A tryptophan set among leucines and acidic side chains distinguished the binding site on the target, a DUF4259 domain-containing protein from Chitinophagaceae. The binder was a helical minibinder of 83 residues. All structures were modelled, and every statement about binding is a prediction from those models rather than a measurement.

Target sequence: MGSWGFTNFDNDTAQDFVAEVEEGGIDRIVSAIEVIKSIDEDAYLDSDLCAEALAAIEYIATAKGHMAEDFPEDAEDWVNAHKAQLQIIRGIVVKCQQAIDRIKNNSELKDLWEETEDFENWKKVLDDLNTRIS

Starting binder: SKEEEEKRKIIVRSLMALHRVIKPLFKEPLEKSGGSEEFQEKYRDFSKEFIRKWRNLLKEDPSPGKSEKGKEEAKEVVKKFLQ

Here is the predicted structure of the unmutated complex.
């Protein structure tokens, strides 16, 4: 995964996800979040799946009025047009929180950041996202 | 300092670029293993060691993450591990 910073849109996978949401709509967001739980906790959780899930959760946070500073400008209109639909997804907040926890504590993405001097900064981004969707 | 912060950012970017280059090399072996717990654990352990080793090398010289030579060296390390 190509990355240039520790926030959730500072990577190639997240930027590609924006285009995938334009094509696949809300179903793409929901599936990206839901797939995290489907991966057994003893199994390898791929870093690209992590990046897609975190980007998807940023869409949920944005729909709730808690947009990240680096949220893609070209995705804002899409979120505004789908805000009501994003706000009513059953059980999505719990699924988001479970995904964030799994990614933060047991994932390939965590293993990558753990070996950098930005690990604490990365964890703070995830904790902030968890708060913003609550 | 600002200079130290910029060096840290370059190292992180280079490390992530190297990981992107080597990650596809694990796709076929993981499929052949049937996603076995043993292979996933070996991959996780290797990934941590790889990340730590290359972070240390990049602290001395960040250029490998941006060069074709550095990318090919990273691939060869992975290929040897997968033998």
């Amino acid at each position: 995964m190509g990355s240039w910073g520790f926030t959730n849109f500072d990577n190639d996978t997240a930027q590609d996800f924006v285009a995938e949401v334009e094509e696949g709509g809300i179903d793409r967001i929901v599936s990206a979040i839901e797939v995290i739980k489907s991966i057994d906790e003893d199994a390898y959780l791929d870093s690209d799946l992590c990046a897609e899930a975190l980007a998807a959760i940023e869409y949920i946070a944005t729909a709730k009025g808690h947009m990240a500073e680096d949220f893609p400008e070209d995705a804002e209109d899409w979120v505004n047009a789908h805000k009501a639909q994003l706000q009513i997804i059953r059980g999505i907040v719990v699924k988001c929180q479970q995904a964030i926890d799994r990614i933060k504590n047991n994932s390939e993405l965590k293993d990558l950041w753990e070996e950098t001097e930005d690990f604490e900064n990365w964890k703070k981004v995830l904790d902030d996202l968890n708060t913003r969707i609550s | 300092s600002k200079e130290e912060e910029e060096k840290r950012k370059i190292i992180v970017r280079s490390l992530m670029a190297l990981h992107r280059v080597i990650k596809p090399l694990f796709k076929e072996p993981l499929e052949k293993s049937g996603g076995s717990e043993e292979f996933q654990e070996k991959y996780r352990d290797f990934s941590k060691e790889f990340i730590r080793k290359w972070r240390n090398l990049l602290k001395e010289d960040p250029s490998p993450g941006k060069s074709e030579k550095g990318k090919e060296e990273a691939k060869e390390v992975v290929k040897k591990f997968l033998q």

Each candidate was made from, and compared with, the running best, initially the starting binder.

L15N replaced Leu15 in binder helix 1, which grazed target Thr116. In this variant, predicted recognition of the target was poorer than in the running best. Asn15 could not be placed reliably at the interface, so contacts offered no explanation.

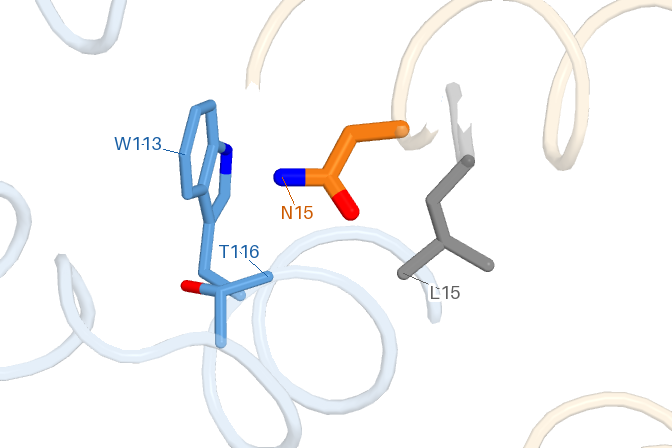
L15N laid onto the earlier design's pose, with the old side chain gray, the new one orange, and target Trp113 and Thr116 blue. The close-ups each come from a single predicted structure, whose polar contacts are dashed; the text counts only contacts that most of the models share.

R52A shortened Arg52 in binder helix 2, then in marginal contact with target Glu115. Its predicted effect was to weaken binding. No dependable bound arrangement emerged, leaving lost attraction to the glutamate a tentative explanation.

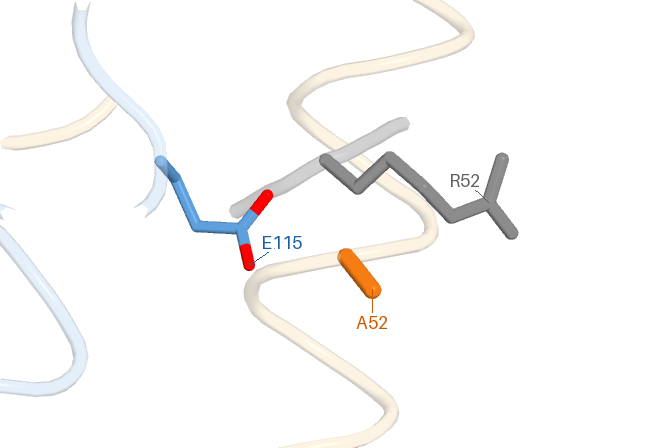
R52A beside target Glu115.

E37K reversed the charge of Glu37, a helix 2 residue with no persistent target contact. Binding was computed for this candidate, and the substitution helped. Lys37 formed salt bridges with target Asp40 and Asp42, suggesting that a positive charge suited this acidic stretch. E37K was carried forward.

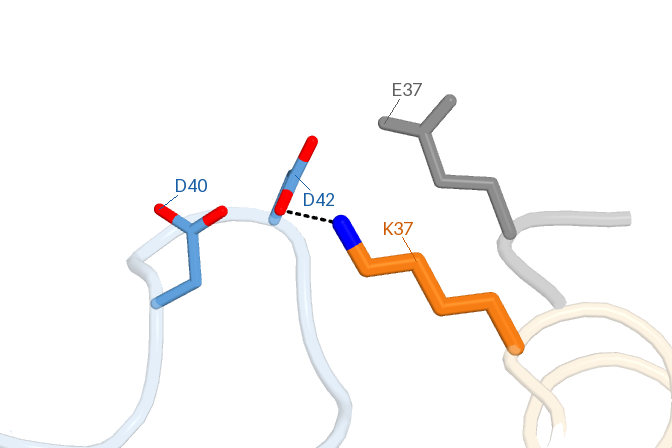
E37K with target Asp40 and Asp42.

M16F altered Met16 in helix 1, which rested against target Ser3, Leu112 and Trp113. Against the running best, it was predicted to give a far better binder. Phe16 kept those partners and also reached target Met1. The broad, rigid ring probably filled this largely nonpolar patch more fully than flexible methionine. M16F was retained.

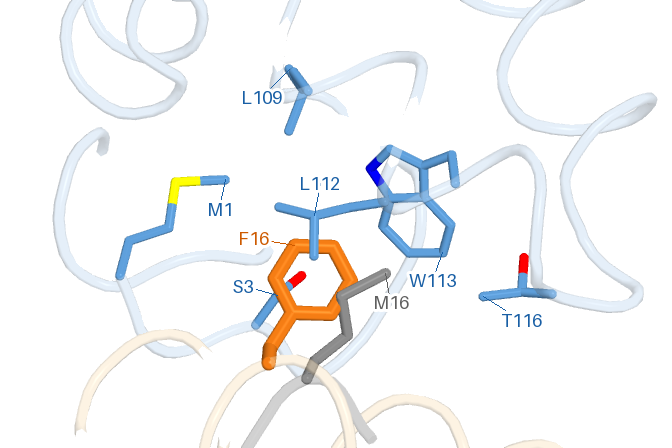
M16F among target Met1, Ser3, Leu109, Leu112, Trp113 and Thr116.

K23R+R44K exchanged basic residues in helices 1 and 2. Lys23 had formed salt bridges with target Asp46, Asp48 and Glu108 and a hydrogen bond with target Ser47, while Arg44 lay against target Tyr44. With this pair, the binder ended up binding worse in the prediction. Arg23 kept the salt bridges and pressed against Glu108 but lost the hydrogen bond. Lys44 still met Tyr44, as binder Ser47 now did. Lysine may have fitted the acidic cluster better, although neither substitution was tested alone.

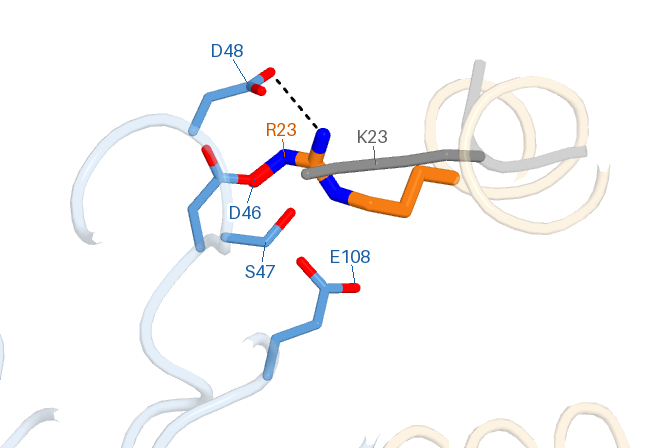
K23R with target Asp46, Ser47, Asp48 and Glu108.

H19S+I51V reduced His19 in helix 1, which hydrogen-bonded to target Glu108 and contacted Leu112, and Ile51 in helix 2, which touched target Leu112 and Glu115. In this variant, modelled recognition was far poorer than in the running best. Ser19 reached only Leu112, whereas Val51 kept its predecessor's partners. Losing Glu108 was a plausible cause, but the smaller valine may also have contributed.

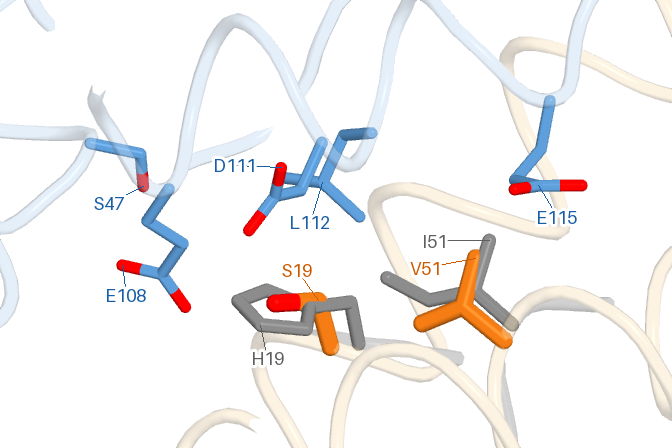
H19S+I51V with target Ser47, Glu108, Asp111, Leu112 and Glu115.

K48H replaced Lys48 in helix 2, which leaned on target Asp111 near the like charge of target Lys110. Its computed effect was to weaken binding greatly. His48 hydrogen-bonded to Asp111 and binder Arg8 gained a salt bridge to target Glu117, but binder Arg55 lost its hydrogen bond to the backbone of target Glu115. Accommodating the ring may have disturbed the seating of helix 2.

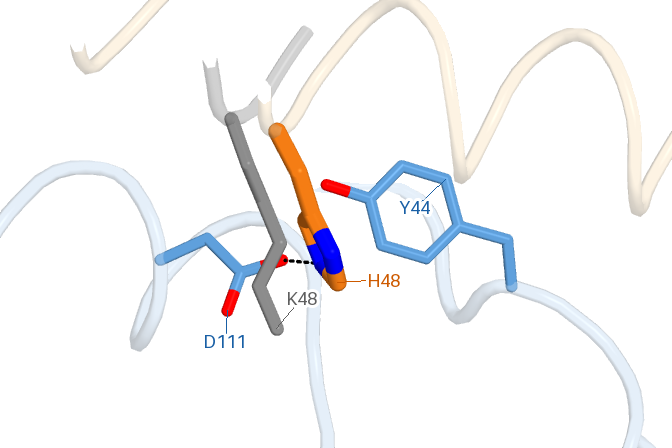
K48H near target Tyr44 and Asp111.

I51Y put an aromatic ring where Ile51 met target Leu112 and Glu115. Binding was evaluated in the model, and the substitution hurt it severely. Tyr51 retained only Leu112, and the Arg55 hydrogen bond to the target backbone again disappeared. Tyrosine was probably too bulky for the helix to stay close.

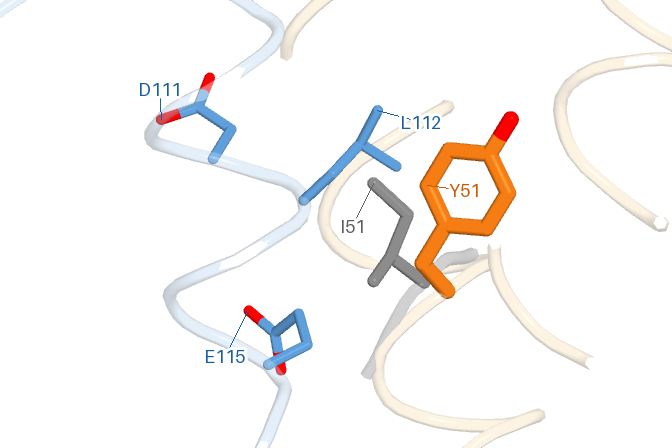
I51Y with target Asp111, Leu112 and Glu115.

E41K reversed the charge of Glu41 in helix 2, which had no lasting partner on the target. Against the running best, it was predicted to leave binding essentially unchanged. Lys41 also found no partner. Gains elsewhere, including a hydrogen bond from binder Arg44 to the backbone of target Asp42, may have offset loss of the Lys37 bridge to target Asp40. Glu41 was kept.

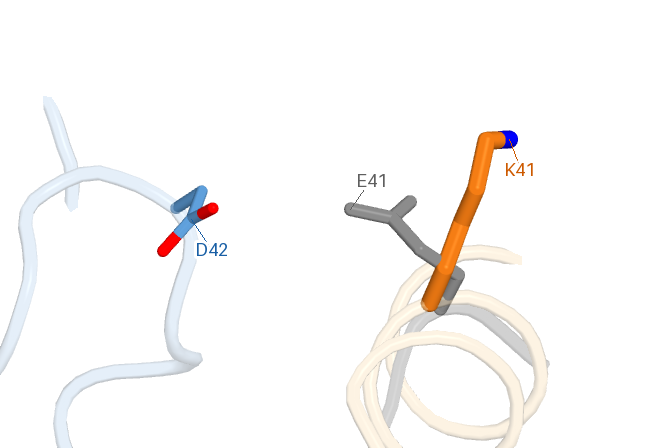
E41K near target Asp42.

R8L replaced Arg8 in helix 1, which lay along target Glu117 and Asp118 and formed a salt bridge with the latter. The binder ended up with worse predicted binding. Leu8 touched only Glu117, and the Lys37 bridge to target Asp40 also lapsed. A nonpolar side chain seemed ill matched to this acidic loop.

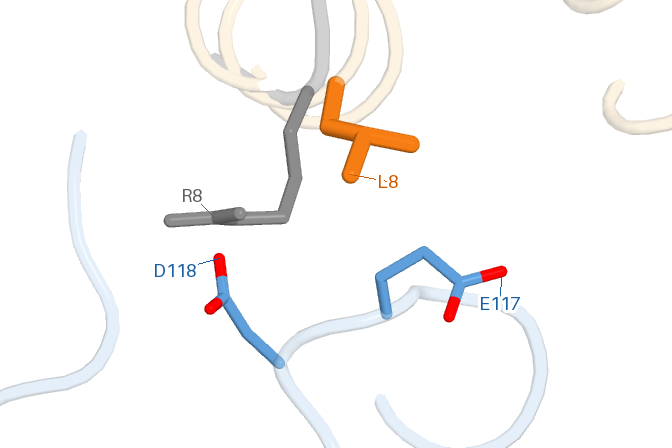
R8L with target Glu117 and Asp118.

K48L substituted leucine for Lys48, the residue against target Asp111 and close to Lys110. In this variant, predicted recognition was greatly improved over the running best. Leu48 kept the Asp111 contact, although Phe16 parted from target Met1 and Ile51 from target Leu112. Relief of charge repulsion probably contributed, but largely neutral histidine should also have provided it, so leucine's aliphatic shape or helical preference may have mattered too. K48L was carried forward.

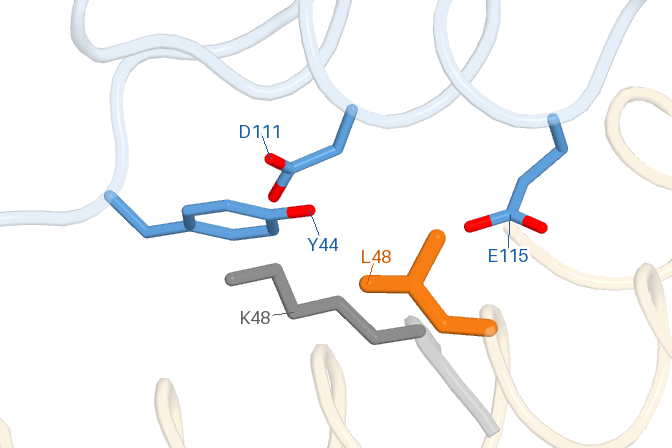
K48L with target Tyr44, Asp111 and Glu115.

L48W enlarged the new Leu48, which contacted target Asp111. The expected effect was a large weakening of binding. Trp48 hydrogen-bonded to target Tyr44 and spread over Asp111 and Glu115, and Phe16 gained target Met1 and Leu109. However, Lys37 lost target Asp42, and binder Tyr43 no longer rested against target Glu108. As with histidine, a ring here appeared to gain local contacts at the expense of the rest of helix 2.

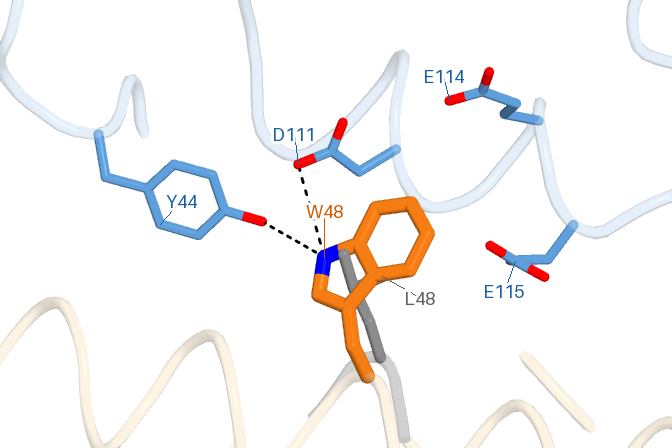
L48W with target Tyr44, Asp111, Glu114 and Glu115.

K59Y replaced Lys59 in helix 2, which then only brushed target Glu117. Binding was computed, and the substitution neither helped nor hurt appreciably. Tyr59 lay against Glu117 and hydrogen-bonded to it, perhaps merely compensating for the lost charge attraction. It was not adopted.

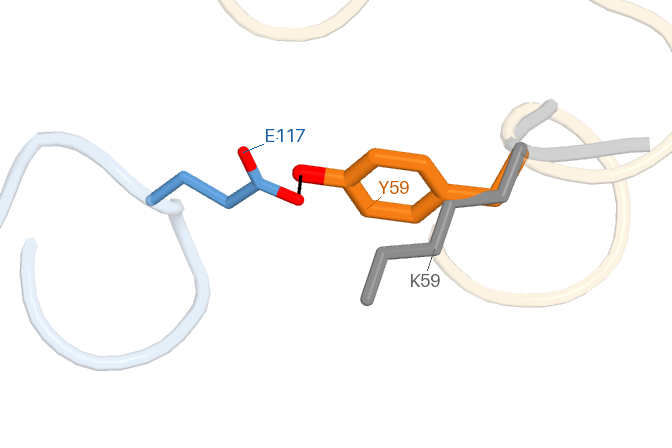
K59Y beside target Glu117.

S67L+V77E changed Ser67 and Val77 in binder helix 3, neither of which consistently touched the target. Against the running best, the pair was predicted to give a better binder. Leu67 and Glu77 were likewise without stable target partners, so contacts did not explain the gain, and neither substitution could be credited alone. Both were retained.

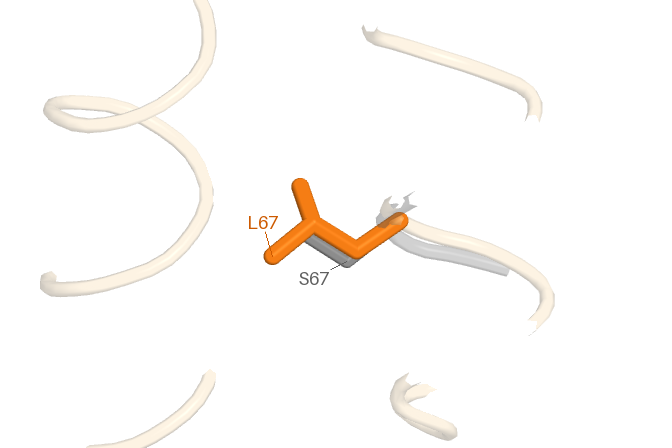
S67L, with no target residue near enough to be drawn.

R52H replaced Arg52, which by this stage lay against target Glu115 and formed a salt bridge with it. The modelled binder ended up binding about as well as before. His52 maintained the contact through a hydrogen bond, suggesting that a polar partner could serve without a full charge. Arg52 stayed in the running best.

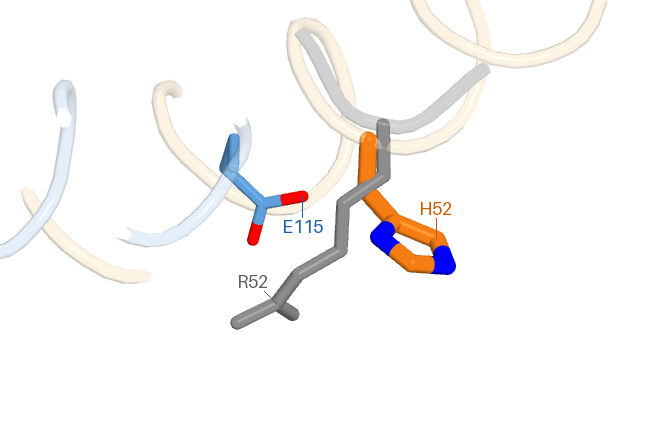
R52H beside target Glu115.

D45E lengthened Asp45 in helix 2, which made no sustained target contact. In this variant, predicted recognition was about equal to that of the running best. Glu45 preserved the charge and remained unengaged, and a new salt bridge from binder Arg44 to target Asp111 brought no evident benefit. Asp45 was kept.

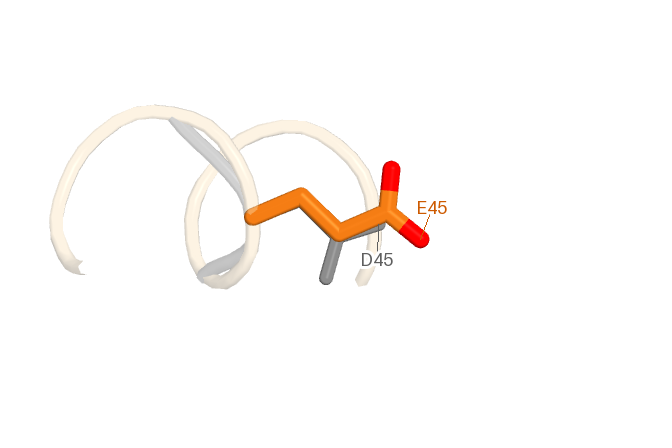
D45E, with no target residue within drawing distance.

R52F placed a nonpolar ring where Arg52 paired with target Glu115. Its predicted effect was to weaken binding. Phe52 only skimmed the glutamate. Taken with the alanine and histidine candidates, this suggested that the position favored a side chain able to make a polar interaction with the carboxylate.

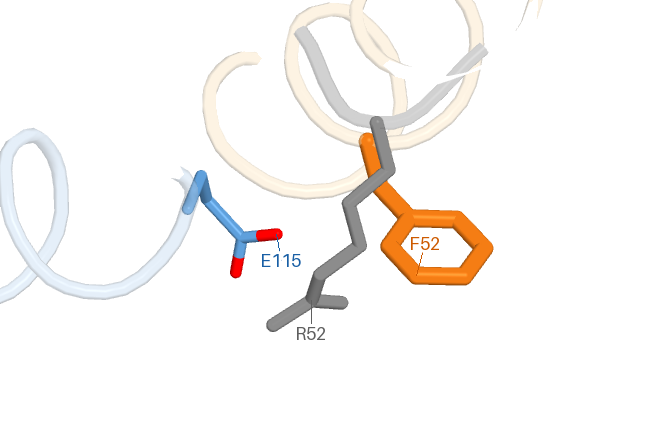
R52F beside target Glu115.

V12I added a carbon to Val12 in helix 1, which sat against target Trp113 and Thr116. When binding was modelled, the substitution made little difference. Ile12 kept both contacts and extended to target Asp118, an acidic surface that probably offered little to extra hydrocarbon. Val12 was kept.

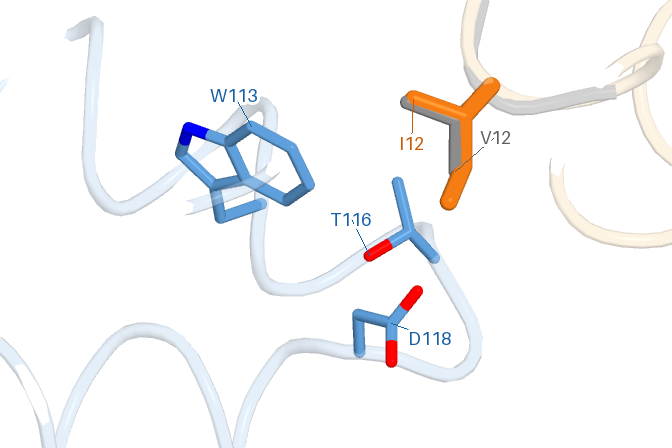
V12I with target Trp113, Thr116 and Asp118.

E72K reversed the charge of Glu72 in helix 3, which had no regular contact with the target. The binder ended up with about the same predicted binding as before. Lys72 was presumably too distant to engage the target's acidic residues, and it was not adopted.

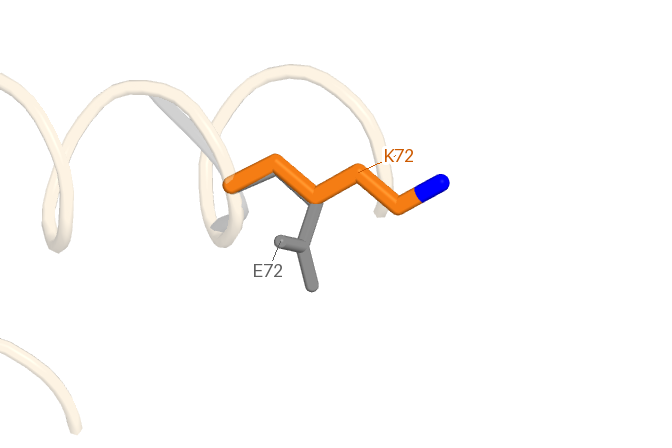
E72K, with no target residue close enough to appear.

The best design overall combined E37K+M16F+K48L+S67L+V77E. It was predicted to bind far better than the starting binder, and its interface was modelled with confidence.

Final binder: SKEEEEKRKIIVRSLFALHRVIKPLFKEPLEKSGGSKEFQEKYRDFSLEFIRKWRNLLKEDPSPGKLEKGKEEAKEEVKKFLQ

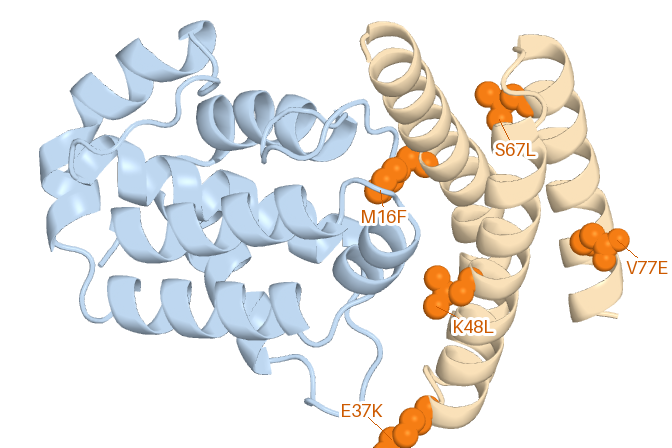
The whole final complex, with the target pale blue, the binder pale orange, and side chains that differ from the start shown as orange spheres.

The predictions favored a nonpolar center bordered by basic and hydrogen-bonding side chains. On binder helix 1, phenylalanine at position 16 covered target Leu112 and Trp113, with valine or isoleucine at 12 beside it. Around them, His19 hydrogen-bonded to target Glu108, Lys23 engaged target Asp46, Asp48 and Glu108, and Arg8 met the target loop at Glu117 and Asp118. Binder Arg13 and Arg20, which were not varied, contacted target Trp4 and Asp12, respectively.

On helix 2, the models favored lysine at 37 facing target Asp42, leucine at 48 against target Asp111, isoleucine at 51, and arginine or histidine at 52 facing target Glu115. Binder Gln40, Tyr43 and Arg44 gathered around target Tyr44, while Arg55 held both the side chain and backbone of target Glu115. The predictions argued against rings at 48 or 51, nonpolar replacements at 8 or 52, asparagine at 15, and the pairs H19S+I51V and K23R+R44K. Added positive charge was favored only where it reached an acidic partner, and extra contacts alone did not reliably signal stronger predicted binding.